Shaping a nanobody to a helical surface of a Nif11 domain-containing protein

Glu29 of the target, a Nif11 domain-containing protein, is an acidic residue around which the starting nanobody gathers both charged and aromatic side chains. The sequence of that target is: MITRDTLASQLRDYLQRRITRAALVDWAEHAMMDEEFDNQDFETIREITGRLGLADVREFGLTWEDFEGYLSRLGYRAKVDVVQAS

The starting nanobody, numbered sequentially rather than by an antibody scheme, is: QVQLVESGGGLVQTGDSLRLSCAASGRTLSIFREGWFRQAPGKERELVAAIYVFTGAAYYADFAKGRFTISRDNAKNMLYLRMSSLKPEDTAVYYCAARVFRPSGGSREKTDYWGQGTQVTVSS

The predicted pose of the binder on its target:
């Protein structure tokens, strides 16, 4: 089942480079094909997941602002720390 | 195997409407997403709109929003693109494409099938 939290975890893992864009897209396509979506926030979760499934198509790529917006709609905020390279 | 055949293209005037059709045949139950792409001379092919077969969720390029509508008749395996308020910039060959899922052992393989295209020409 896809929930706001499972979707947010995928977005976080991509932004933190724990998964690739290809892996994010594959996950999203799989979800749109085979998974049930949580009834709570169903339209939002499905809309975002479906959009992620197109992120490897030219001109349908996603920007930082897109991801920040998605996280906000899911009830999350993104924070960026800039640290000195050791 | 999936075969896609586009139709409905032609020469129209600025401001006209046109509906493109795409007939799918073969192993069509394995199609999970379809889309329309276009390619103008000297330009790269670009996605116009896409639709997920099961949910009906549709997505549009910015230039298509508000003017174009993608839809699918699942019983007939027909994909449509209704284009309105056409402009000379919409002149292109329009292609229907389908993404097919096929299981391969414990994983999934994805294959894209393409039609041969239909010409749309919009005169000023």
């Amino acid at each position: 089942m896809i929930t706001r939290d499972t979707l947010a975890s995928q977005l976080r893992d991509y932004l933190q480079r724990r998964i690739t864009r290809a892996a994010l897209v594959d996950w999203a396509e799989h979800a749109m094909m085979d998974e049930e979506f949580d009834n709570q926030d169903f339209e939002t979760i499905r809309e975002i997941t479906g959009r992620l499934g197109l992120a490897d198509v030219r001109e349908f790529g996603l920007t930082w602002e897109d991801f920040e917006g998605y996280l906000s709609r899911l009830g999350y905020r993104a924070k960026v720390d800039v640290v000195q390279a050791s | 195997q999936v075969q896609l055949v586009e139709s409905g293209g032609g020469l129209v005037q600025t401001g006209d409407s046109l509906r493109l059709s795409c007939a799918a045949s073969g192993r069509t139950l394995s199609i999970f997403r379809e889309g329309w792409f276009r390619q103008a001379p000297g330009k790269e092919r670009e996605l116009v709109a896409a639709i997920y077969v099961f949910t009906g969720a549709a997505y549009y390029a910015d230039f298509a929003k508000g003017r174009f509508t993608i839809s699918r008749d699942n019983a007939k395996n027909m994909l449509y693109l209704r284009m309105s308020s056409l402009k000379p910039e919409d002149t292109a060959v329009y292609y229907c494409a389908a993404r097919v899922f096929r299981p391969s052992g414990g994983s999934r393989e994805k294959t894209d099938y393409w039609g041969q295209g239909t010409q749309v020409t919009v005169s000023s």

Every structure and effect described here is computed by prediction, and none is measured. The site consists of one helical stretch around the target's Glu29 and Met33, another running from Arg46 to Leu54, and the loops that follow them. The binder's Arg33, Arg99 and Lys110 form salt bridges with Glu29, its CDR2 lies mainly along the second stretch, and its framework meets the target's Val57 to Phe60. Each candidate carries one or more swaps in the binder and is compared with the working design, the best sequence up to that point.

The first candidate carries A57L in CDR2, where alanine only grazes the target's Met32. The model estimates that the swap boosts binding, and it enters the working design. Leucine rests against the target's Arg46, probably because its longer side chain can reach the nonpolar stem of the arginine.

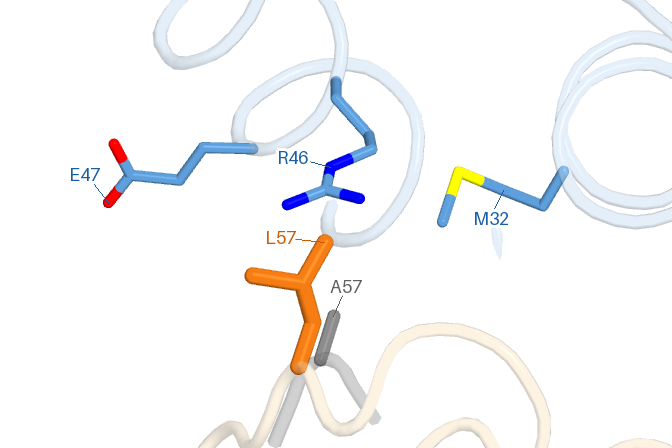
A57L beside the target's Met32, Arg46 and Glu47, with the old side chain gray, the new one orange and target residues blue. Throughout, dashed lines are the polar contacts of just the one model drawn; the text counts only contacts that most of the models share.

Y59S alters a CDR2 tyrosine that hydrogen-bonds to the backbone of the target's Glu47 and Arg51 and lies over Gly50, Arg51 and Leu54. The sequence containing it is predicted to bind far more loosely and is set aside. Serine merely brushes the target's Leu54 and Phe60. It keeps a hydroxyl, but apparently lacks the reach to deliver it to the backbone and the ring to cover the helix.

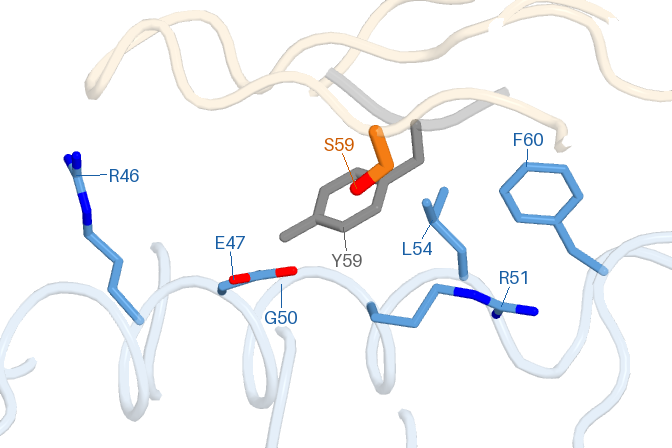
Y59S with the target's Glu47, Gly50, Arg51, Leu54 and Phe60.

R108F replaces a CDR3 arginine that touches the target's Met33 and forms a salt bridge with Asp34. There is reason to expect binding neither stronger nor weaker, so the working design stands. Phenylalanine leans on the target's His30 instead, and this ring contact may roughly repay the lost charge pair.

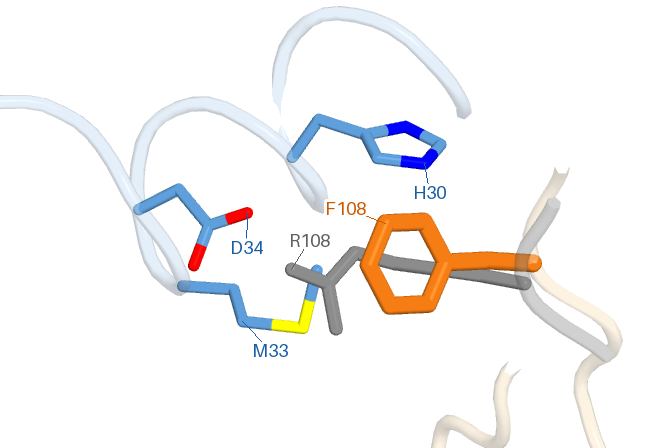
R108F with the target's His30, Met33 and Asp34.

The next candidate combines F54R in CDR2 with R99K, F101L and R108F in CDR3. Beforehand, Phe54 has no stable partner, Arg99 pairs with the target's Glu29, Phe101 touches Glu29 and Met33, and Arg108 meets Met33 and Asp34. I'd call the combination a predicted winner for binding, and all four swaps are carried forward.

Arg54 now hydrogen-bonds to the backbone of the target's Ala31, Met32, Met33 and Glu35, while the binder's Thr55 gains contact with Met32. Lys99 hardly reaches Glu29, Leu101 keeps its predecessor's partners, and Phe108 sits against His30. The target helix ends here, and the free carbonyls at a helix's C-terminus suit a positively charged hydrogen-bond donor. That is a plausible explanation, but the gain cannot be assigned to any one swap.

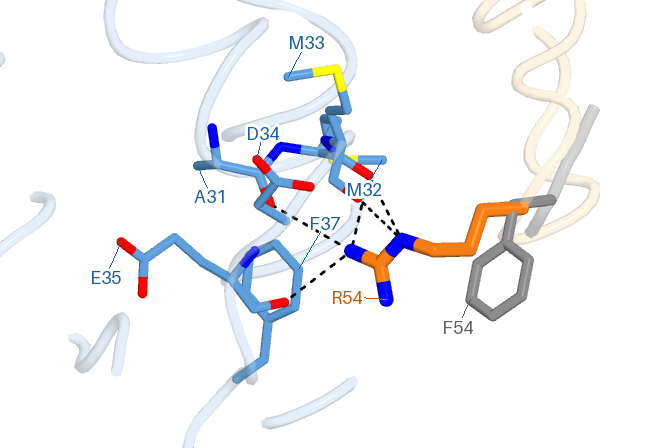
F54R with the target's Ala31, Met32, Met33, Asp34 and Glu35.

Here Y52R, R54Y, K99N and F108L are examined together. Tyr52, in CDR2, lies against the target's Met32 and Gly50 and hydrogen-bonds to the Gly50 backbone; Arg54 holds the helix end, Lys99 grazes Glu29, and Phe108 touches His30. Predicted binding is greatly diminished, and the candidate is dropped. The model cannot place it reliably, so no new contacts can be read. Losing the backbone bonds of both Tyr52 and Arg54 is a possible cause.

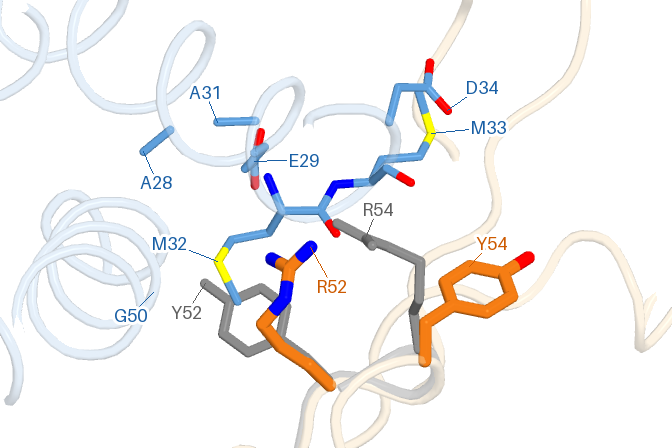
Y52R and R54Y, overlaid on the earlier design's pose, with the target's Ala31 to Asp34 and Gly50.

P103Y changes a CDR3 proline that makes no lasting contact with the target. The model estimates essentially no change in binding, and proline stays. The tyrosine hydrogen-bonds to the target's His30 and presses on His30 and Met33, but Arg54 loses its bond to Ala31 and Thr55 leaves Met32. Gains in one loop may be cancelled by losses in another.

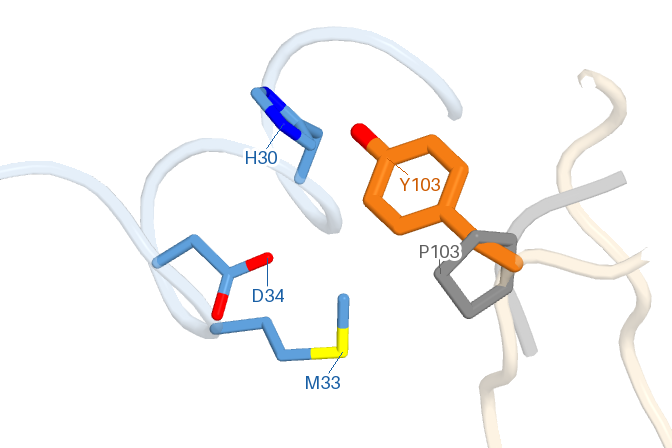
P103Y with the target's His30, Met33 and Asp34.

Y52A removes the ring and hydroxyl that meet the target's Met32 and Gly50. The sequence containing it is predicted to bind much more loosely and is not kept. No dependable complex emerges. Because glycine has no side chain, Gly50 presumably leaves a shallow hollow that tyrosine fills and alanine cannot.

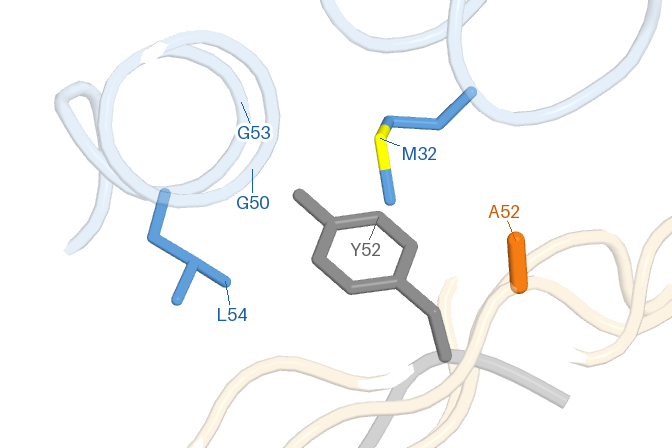
Y52A with the target's Met32, Gly50, Gly53 and Leu54.

Y52K puts a long, charged side chain in place of the same tyrosine at the target's Met32 and Gly50. There is reason to expect far weaker binding, and the working design is unchanged. The pose is again uncertain. Length alone seems insufficient, since lysine offers no flat face and would bring charge into a largely nonpolar spot.

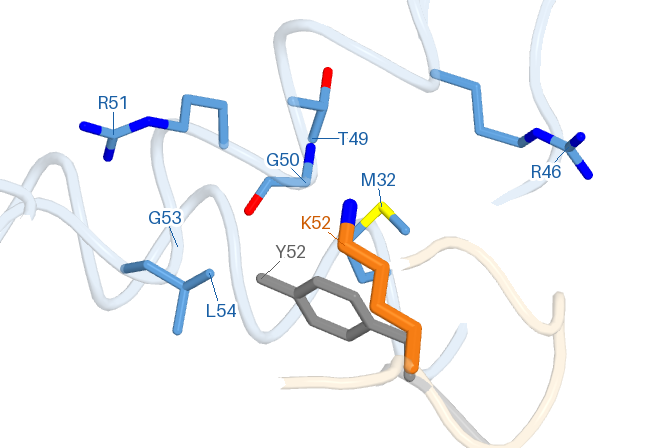
Y52K, overlaid on the earlier design's pose, with the target's Met32, Gly50, Gly53 and Leu54.

R33Q, R54M, L57K and F108Q come as a group. Arg33, in CDR1, pairs with the target's Glu29, hydrogen-bonds to the Gly53 backbone and touches Leu54; the other original residues meet the helix end, Arg46 and His30, respectively. I'd call the group a heavy loser for predicted binding, and it is discarded. With no trustworthy pose, the causes are conjecture: glutamine cannot form the salt bridge, methionine cannot donate the backbone bonds, and lysine would face a like charge at the target's Arg46.

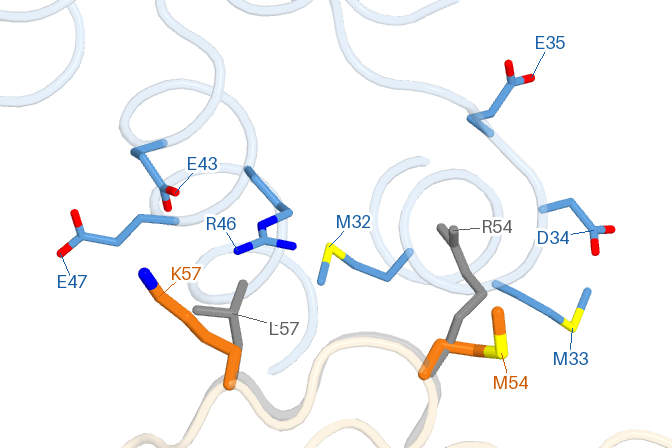
R54M and L57K, overlaid on the earlier design's pose, with the target's Met32 to Glu35, Glu43, Arg46 and Glu47.

Here F32L is examined, at a CDR1 position that lies against the target's Glu29, Met32 and Met33. Predicted binding is enhanced, and the swap joins the working design. Leucine keeps the same partners, and the binder's Arg54 gains contact with the target's Asp34. The contacts do not clearly explain the gain, though a smaller side chain may settle more easily against the methionines.

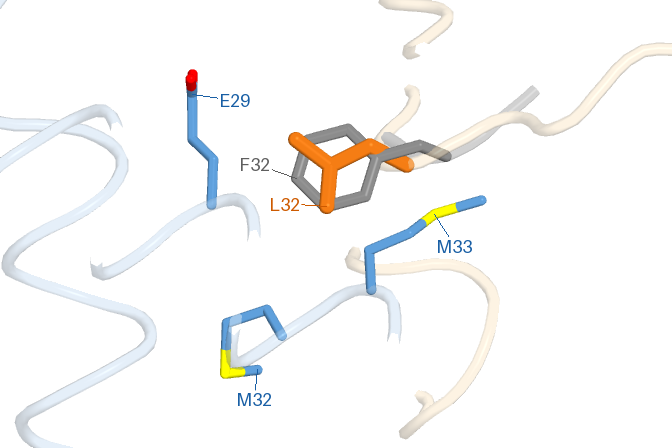
F32L with the target's Glu29, Met32 and Met33.

Y52M, R54G, L57Y and K110L alter the residues that meet the target's Met32 and Gly50, the helix end and Arg46, along with the CDR3 lysine that forms salt bridges to Asp26 and Glu29. The model estimates that they sharply diminish binding, and none is retained. The binder's placement is unresolved. Removing Tyr52 could be enough, so little can be learned about the other swaps.

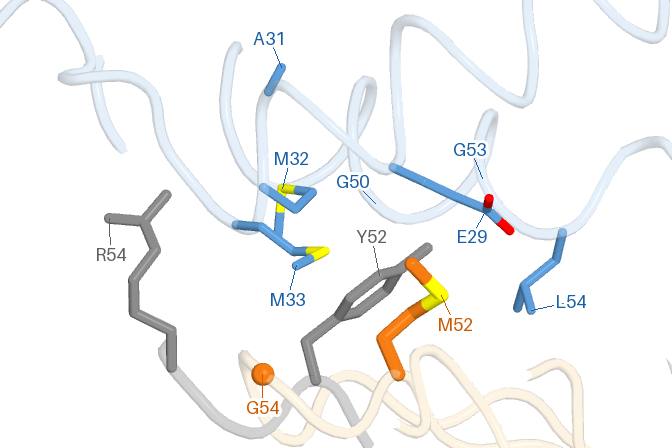
Y52M and R54G with the target's Glu29, Ala31 to Met33, Gly50 and Leu54.

Another candidate carries I31K, R33N, R54K and Y59R. Ile31, in CDR1, only skims the target's Met33, whereas Arg33 engages Glu29, Gly53 and Leu54, Arg54 holds the helix end, and Tyr59 covers Gly50, Arg51 and Leu54. This sequence is predicted to bind far more loosely and is passed over. It yields no credible complex. The loss of Tyr59, already costly when replaced by serine, may contribute, and the result does not show whether lysine could stand in for Arg54.

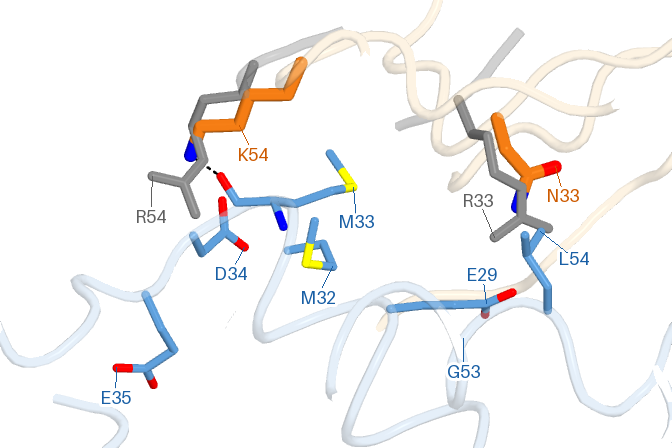
R54K and R33N with the target's Glu29, Met32 to Glu35, Gly53 and Leu54.

Y52T places a small hydroxyl-bearing residue where tyrosine meets the target's Met32 and Gly50. There is reason to expect much weaker binding, so tyrosine remains. The model finds no convincing arrangement. As with serine at binder position 59, a hydroxyl on a short side chain probably cannot replace one carried on a ring.

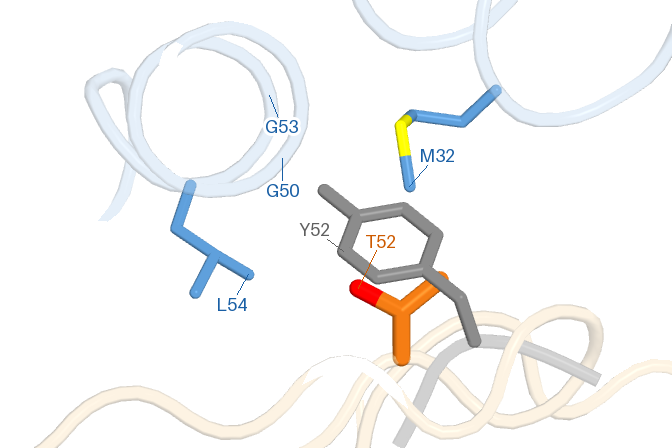
Y52T with the target's Met32, Gly50, Gly53 and Leu54.

L57F enlarges the residue resting on the target's Arg46. I'd call it a loser for predicted binding, and leucine is kept. Phenylalanine spreads over the target's Glu43, Arg46 and Glu47, while the binder's Leu101 loses touch with Met33. The ring may sit poorly among these charges or shift the binder. Since alanine also fares less well than leucine, an intermediate size appears to fit.

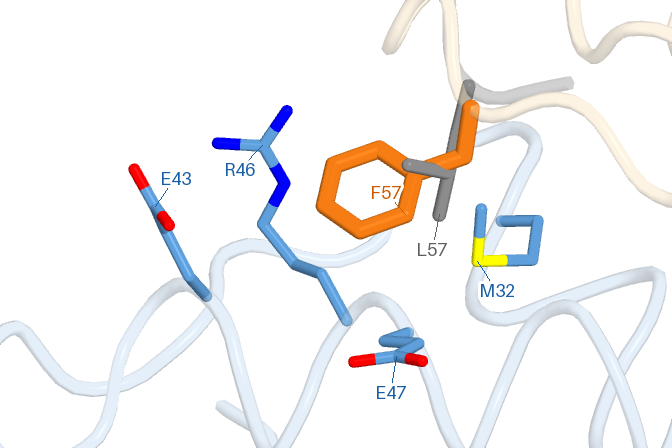
L57F with the target's Met32, Glu43, Arg46 and Glu47.

Here L32F, R33K, Y52N and Y59I are examined together. Leu32 touches the target's Glu29, Met32 and Met33, Arg33 links Glu29 with Gly53 and Leu54, and both tyrosines lie at Gly50. Predicted binding is severely diminished, and the working design stands. No reliable pose is available, but the candidate removes both rings whose separate replacement is damaging, which likely accounts for much of the loss.

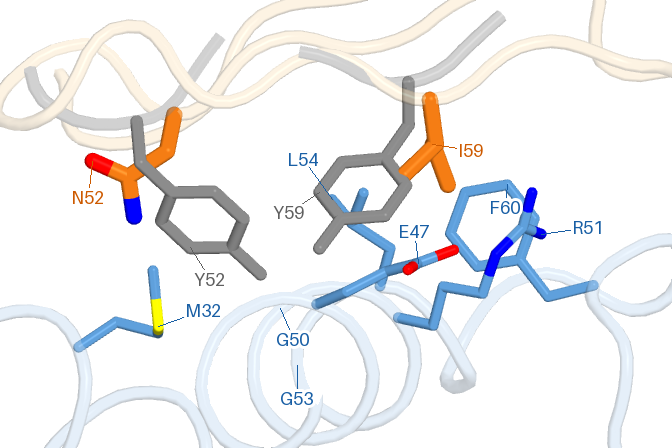
Y59I and Y52N with the target's Met32, Glu47, Gly50, Arg51 and Leu54.

Y52K returns, now alongside Leu32, again replacing the tyrosine at the target's Met32 and Gly50. The model estimates that it greatly diminishes binding, and it is not adopted. The complex is once more uncertain, suggesting that the change in CDR1 does not relieve the need for this ring.

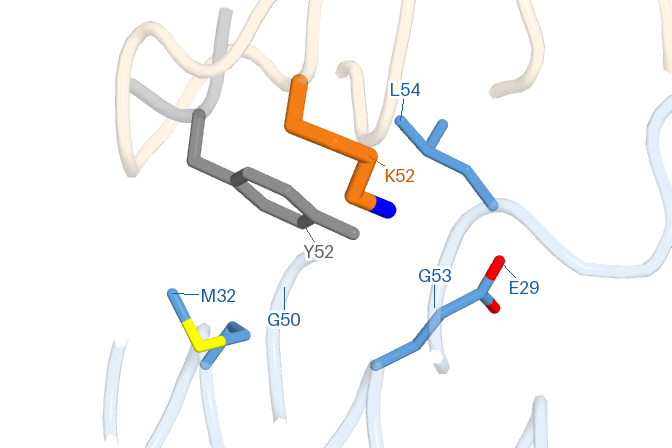
Y52K with the target's Glu29, Met32, Gly50, Gly53 and Leu54.

The best design overall carries F32L, F54R, A57L, R99K, F101L and R108F. It is predicted to bind far better than the starting nanobody, with a confidently modelled interface, and its sequence is: QVQLVESGGGLVQTGDSLRLSCAASGRTLSILREGWFRQAPGKERELVAAIYVRTGLAYYADFAKGRFTISRDNAKNMLYLRMSSLKPEDTAVYYCAAKVLRPSGGSFEKTDYWGQGTQVTVSS

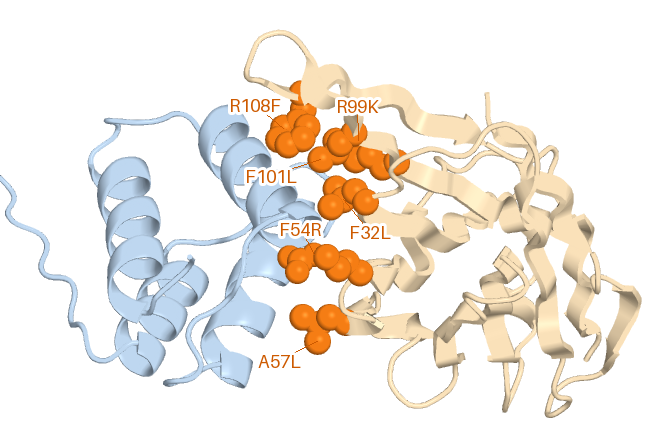
The final complex, with the target pale blue, the binder pale orange and side chains that differ from the start as orange spheres.

For this target, the predictions most clearly favor tyrosines at binder positions 52 and 59, covering the helix around the target's Gly50 and hydrogen-bonding to its backbone. They prefer leucine to phenylalanine at binder position 32, against the target's methionines, and to both alanine and phenylalanine at 57, against Arg46. The favored design also has Arg54 at the helix end, Arg33 and Lys110 at the acidic patch around the target's Glu29, and Leu101 against Met33, although none of these is tested alone. Its unvaried framework residues Leu47 and Ala61 meet the target's Phe60, and Glu44 pairs with Arg58. Position 108 accepts arginine or phenylalanine, and tyrosine at 103 brings no predicted gain. The predictions argue against small or charged replacements for Tyr52, shortening Tyr59 and extra bulk at 57, and against assuming that an added contact makes a better binder.